# Mutating a minibinder against a bacterial four-helix bundle protein

The target was a bacterial four-helix bundle protein: MSDNDDNRYIFPFEKLEVWQLAIDFADYILGLLESFPPNRHLRLVGQMEAAVSSISQNTAEGKGRQYKKEFIQILYIAQGSLYEVLTLTVIFRRRNLFKKEDTVKIWNDAEIIDRKIHGLIRSLKRKS

The starting binder had 63 residues: MSSGEKMIRIKFRLEKDGKSEEVEMELPETFALAFIRVAKLGLVESFLEIAPHVFKVRRLKRS

The two are predicted to dock like this:
């Protein structure tokens, strides 16, 4: 039984490596949040959920923009959300809500995503 | 893994309760903003638990 991916329309933003990485990043972090004690730190958890989902949402939205300058602006917003995730990760580590190993993985994965966003911004600025 | 990404070196001193520690980190330039956010929130000590596993870090405690 062969793979059915050929029968599915693939939107242009789905082909962006940074979007794919941001989706996996969100899935991993949301999974960690599911093991938090219920009804504790609800405000910070909500902030993390919003920030981590915003990275992929902004990369997809930016890909849909007509003009390179708009795409670049939205990519900077995605970087800001990424840095917010990193900050919240340190807070959750300090509160012993994240394990050290998970925190290190988050920071390592974020470095790759940040590099891809920066590289894409540079590419858009070159007029190529 | 070659990178066209620019690396920077950040040096700073932590002083608390009469103790001091010098820290030197090498990180991608784009991560400077992430470090600044962490520092503004007073979270540098917690960050330094993570940093050696992600970045090249040297720590020298002073008496």
């Amino acid at each position: 039984m062969s793979d059915n991916d050929d029968n599915r329309y693939i939107f242009p933003f789905e082909k962006l490596e940074v979007w794919q990485l941001a989706i996996d990043f969100a899935d991993y972090i949301l999974g960690l949040l599911e093991s938090f004690p219920p009804n504790r730190h609800l405000r910070l958890v909500g902030q993390m959920e919003a920030a981590v989902s915003s990275i992929s949402q902004n990369t997809a939205e930016g890909k849909g923009r007509q003009y390179k300058k708009e795409f670049i602006q939205i990519l900077y917003i995605a970087q800001g959300s990424l840095y917010e995730v990193l900050t919240l990760t340190v807070i959750f580590r300090r509160r012993n809500l994240f394990k050290k190993e998970d925190t290190v993985k988050i920071w390592n994965d974020a470095e790759i995503i940040d590099r891809k966003i920066h590289g894409l911004i540079r590419s858009l600025k070159r007029k190529s | 893994m070659s990178s066209g990404e620019k690396m920077i070196r950040i040096k700073f001193r932590l002083e608390k309760d009469g103790k001091s520690e010098e820290v030197e980190m090498e990180l991608p330039e784009t991560f400077a903003l992430a470090f600044i956010r962490v520092a503004k929130l007073g979270l540098v000590e917690s960050f330094l638990e993570i940093a050696p596993h992600v970045f090249k870090v040297r720590r020298l405690k002073r008496s």

Let's begin with the site, where every residue numbered above 63 belongs to the target. Its helices presented a largely hydrophobic surface of Y83, L86, V90, V104 and W107, bordered by R93, R94 and K100 and by E111, D114 and R115. The binder laid two helices against it.

All structures and binding effects were computed, with none measured experimentally. Each variant was compared with the template, the best design up to that point.

## S2→E/D17→N/S46→D

Binder S46, in helix 2, rested against target R94, while loop residues S2 and D17 had no lasting contacts. The variant was a better predicted binder and became the template. D46 added a salt bridge to R94, E2 grazed R115, and N17 stayed clear. The new charge pair seemed the likeliest cause, though it was not isolated.

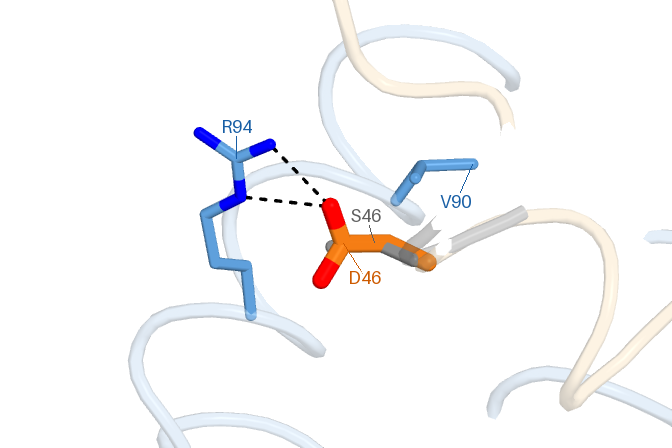
S46→D beside target V90 and R94, with the old side chain gray, the new one orange and target residues blue. Only one of the repeated predictions is pictured each time, with dashes for its possible hydrogen bonds; the discussion ignores those that don't recur across predictions.

## H53→I

Binder H53 lay against K100 and V104 and hydrogen-bonded to the lysine. With isoleucine, the modelled interaction got much weaker, and no reliable pose emerged. Perhaps a branched, nonpolar side chain suited this partly polar edge poorly.

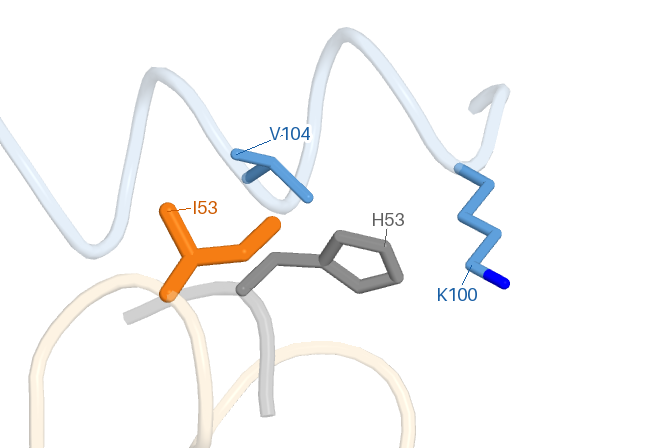
H53→I with target K100 and V104.

## E2→S

This mutation reverted the loop glutamate that grazed R115. Predicted binding hardly changed, and the template kept E2. Serine made no lasting contact, and the E5–R115 salt bridge disappeared, as did some packing elsewhere. Apparently E2 had contributed little to the earlier gain.

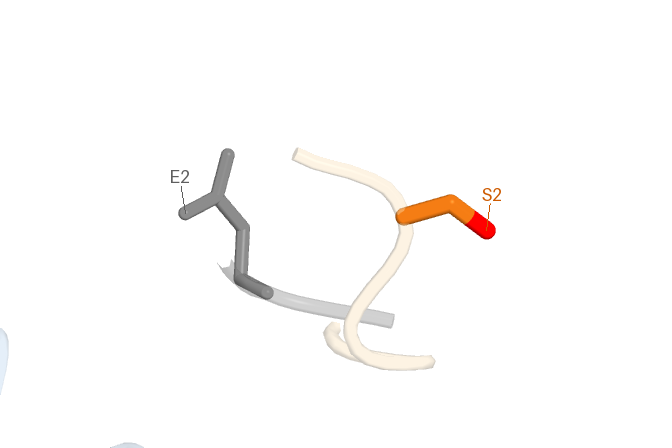
E2→S, with the old binder laid onto the new pose.

## L33→A/F47→A/I50→M

Binder L33 touched Y83, F47 touched W107, and I50 spanned T103, V104 and W107. The predicted loss was large, and the binder could not be placed with confidence. The alanines probably removed useful hydrophobic surface, although the flexible methionine may also have mattered.

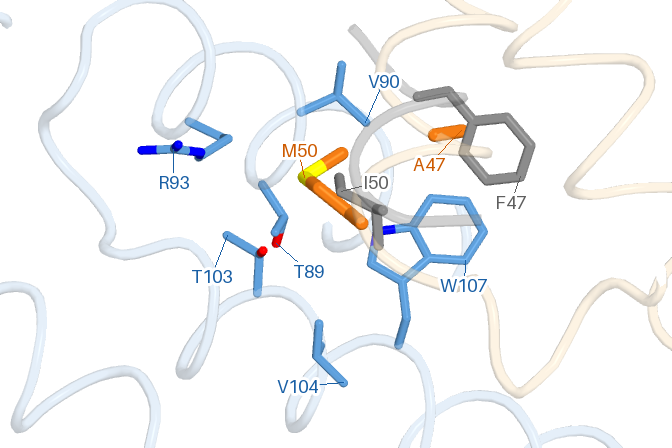
I50→M and F47→A near target T103, V104 and W107.

## E5→S

Loop residue E5 formed a salt bridge with R115 but sat near the like-charged E111. The modelled interaction stayed about the same, so the template stood. S5 only brushed H118; losing an attraction and a repulsion together may have evened out.

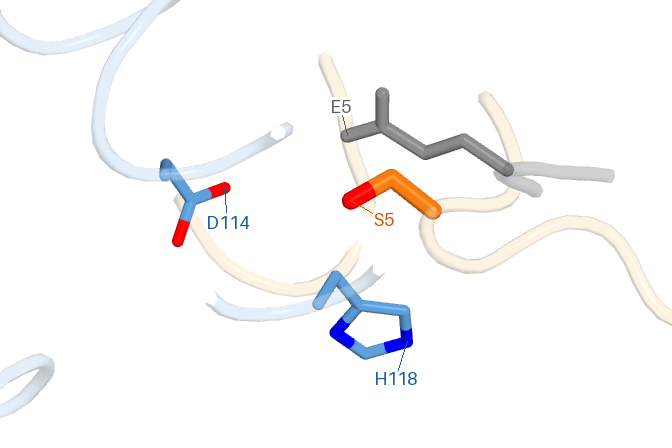
E5→S near target D114 and H118, with the old binder laid onto the new pose.

## F31→W/L43→A/F47→H

Binder F31 nestled among L86, W107, A110, E111 and D114. L43 covered V90, I91 and R94, and F47 met W107. This variant was a far poorer predicted binder, with no dependable pose. Crowding by tryptophan, a gap left by alanine and histidine's polarity were all plausible causes.

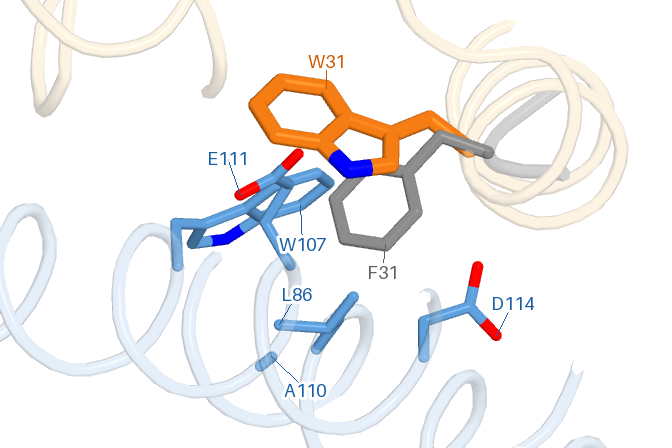
F31→W on the earlier pose, among target L86, W107, A110, E111 and D114.

## A34→E/D46→E/I50→E

In the template, A34 touched Y83 and W107, D46 paired with R94, and I50 lay over T103, V104 and W107. The three glutamates were expected to hurt badly, and the pose became uncertain. Burying charge at positions 34 and 50 would probably cost hydration with little in return.

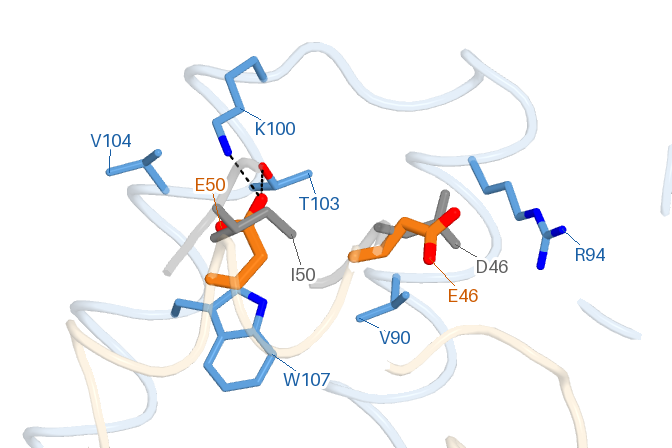
I50→E and D46→E near target R94, V104 and W107.

## E2→S/V38→L/L43→P

Here E2 grazed R115, V38 touched W107, and L43 met V90, I91 and R94. A large predicted loss followed, without a trustworthy pose. Since E2→S alone had been neutral, suspicion fell on proline disturbing helix 2 or leucine crowding position 38.

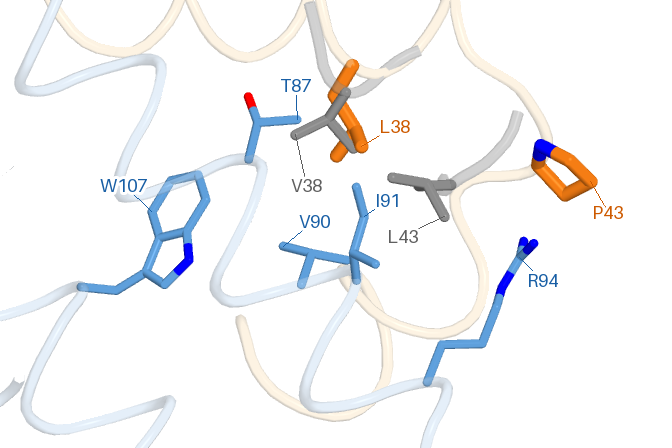
V38→L and L43→P on the earlier pose, near target V90, I91, R94 and W107.

## M1→Y/D46→W/F47→K

Binder M1 skimmed R115, D46 bridged to R94, and F47 leaned on W107. The modelled interaction got far weaker, leaving the placement unresolved. Removing an acid and adding a lysine near a basic rim probably compounded the loss of aromatic packing at 47.

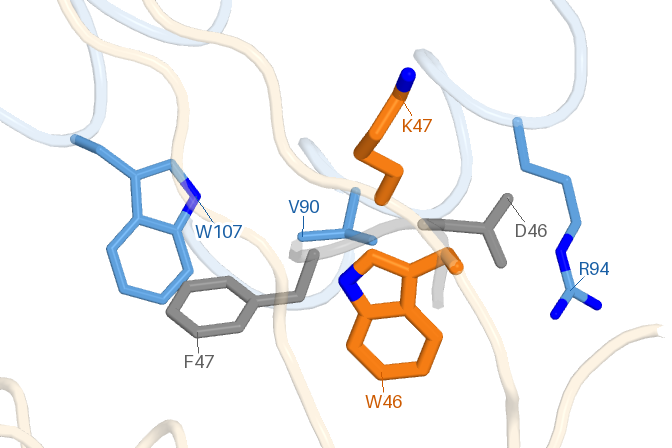
D46→W and F47→K on the earlier pose, with target V90, R94 and W107.

## D46→E/E49→Q/H53→F

These binder residues all faced the basic rim: D46 paired with R94, E49 with R93, and H53 with K100. The variant was a poorer predicted binder and lacked a convincing pose. Losing E49's charge or histidine's polarity could have explained it, as could the longer acid at 46.

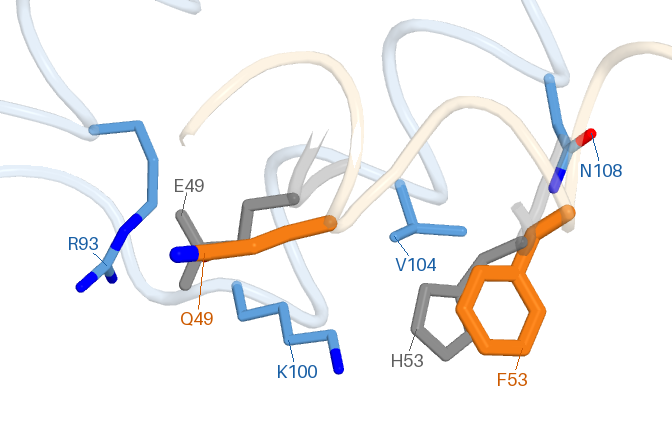
H53→F and E49→Q with target R93, K100, V104 and N108.

## E5→S/V38→T/L60→H

Binder E5 sat by E111 and R115, V38 in helix 1 touched W107, and strand residue L60 had no lasting contact. The predicted gain was large, and this variant became the template.

T38 now lay against T87 and V90, S5 met H118, and H60 stayed off the target. Along helix 1, A34 gained L86, R37 gained T87, and T30 traded its backbone hydrogen bond to Y83 for packing. The P28–E111 and T30–H118 contacts were lost. Threonine, valine-sized but more polar, may have let the helix settle differently. E5→S alone had been neutral, but neither of the other mutations was isolated.

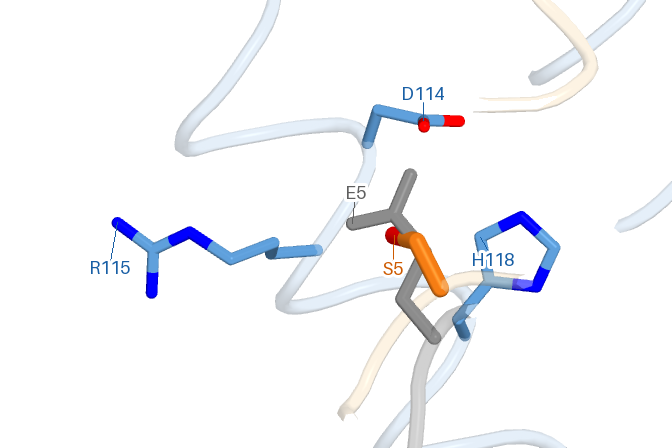
E5→S near target D114, R115 and H118, with the old binder laid onto the new pose.

## L33→F

Binder L33, in helix 1, rested on Y83. Phenylalanine was expected to hurt greatly, and no reliable pose was found. Two aromatic rings can pair well, but this spot apparently suited the smaller, more adaptable leucine.

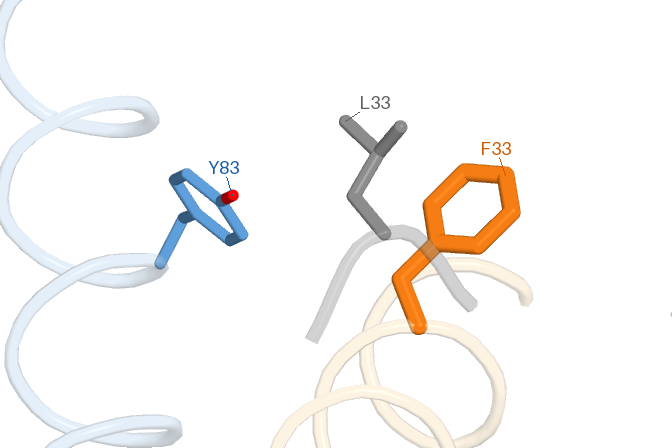
L33→F on the earlier pose, beside target Y83.

## E2→S/T30→V/V54→F

By now E2 had no lasting contact. T30 touched Y83 and hydrogen-bonded to D114, while V54 met W107 and N108. The modelled interaction got much weaker.

S2 stayed free, V30 touched L82, Y83 and D114 without the hydrogen bond, and F54 added V104. Although L43 gained I91, A34 lost Y83 and I50 lost R93 and V104. The missing hydroxyl or displacement by the larger ring may have outweighed the added packing.

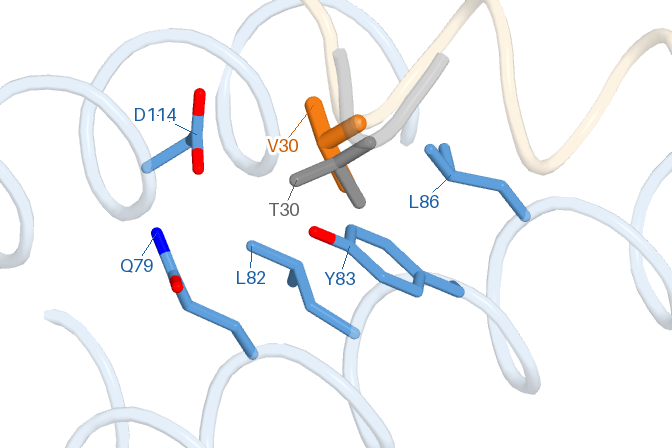
T30→V among target L82, Y83 and D114.

## A34→S/D46→E/H53→G

Binder A34 sat against Y83 and L86, D46 paired with R94, and H53 met K100 and V104. The result was a far poorer predicted binder of uncertain placement. Glycine removed a side chain and may have loosened helix 2, though the other mutations could have shared the blame.

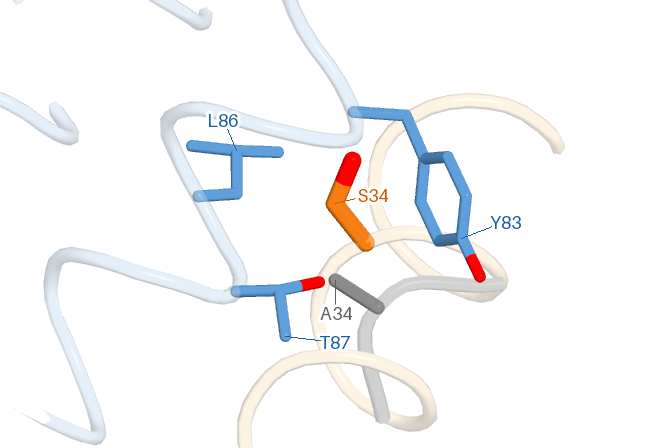
A34→S on the earlier pose, with target Y83, L86 and T87.

## S5→Y/I50→L/F55→R

Loop residues S5 and F55 touched H118 and E111, respectively, while I50 reached V90, R93, T103, V104 and W107. Together the mutations brought a large predicted loss and no credible pose. Leucine's different branching may have fitted poorly, but the loop changes could equally have been responsible.

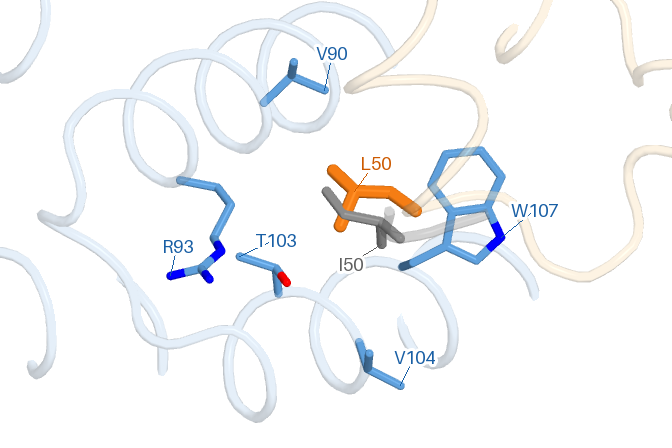
I50→L among target V90, R93, T103, V104 and W107.

## P52→E

Binder P52 lay in helix 2 without steadily touching the target. The modelled interaction got stronger, and E52 joined the template. It made no lasting contact either, although V54 gained V104 and I50 lost R93. The contacts did not clearly explain the gain; replacing proline may have steadied the helix.

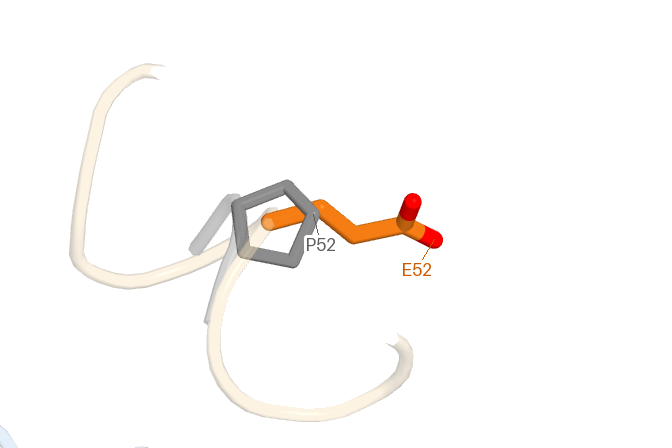
P52→E, with no target residue close enough to be drawn.

## T30→R/I50→Q/F55→K

Binder T30 engaged Y83 and D114, I50 covered V90, T103, V104 and W107, and F55 touched E111. This combination was expected to hurt severely, and its pose was unreliable. Any attraction to the target's acids may have been outweighed by crowding at 30 or by a polar amide on the hydrophobic patch.

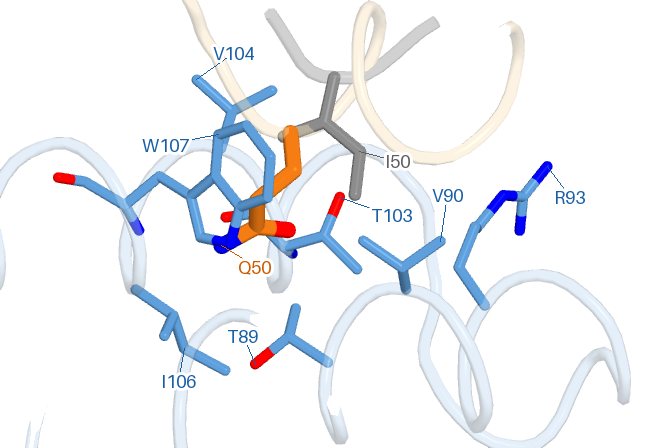
I50→Q on the earlier pose, near target V90, T103, V104 and W107.

## The final design and what the target wants

The best design carried S2→E/E5→S/D17→N/V38→T/S46→D/P52→E/L60→H. It was a far better predicted binder than the start, with a confidently modelled interface.

Its sequence was: MESGSKMIRIKFRLEKNGKSEEVEMELPETFALAFIRTAKLGLVEDFLEIAEHVFKVRRHKRS

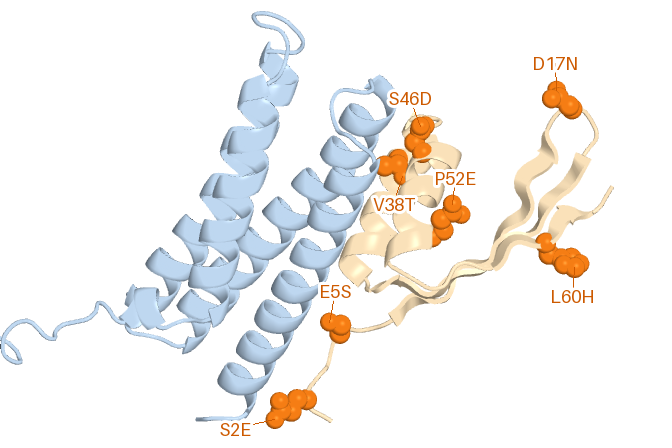
The final complex, with the target pale blue, the binder pale orange and side chains that differ from the start as orange spheres.

So what did the predictions favor? At the center, they favored hydrophobic binder residues: F31, F47, I50 and V54 around target W107, and L43 on V90 and I91. Along helix 1, they favored modest sizes, with L33 and A34 against Y83, T38 by T87, and a hydroxyl at 30 for D114. At the basic rim, they favored D46 for R94, E49 for R93 and H53 beside K100, with glutamate over proline at 52.

The clearest things to avoid were phenylalanine at 33 and isoleucine at 53, each a large predicted loss alone. The predictions also disfavored shrinking the central hydrophobic residues or making them polar or charged, though that evidence came from combined mutations.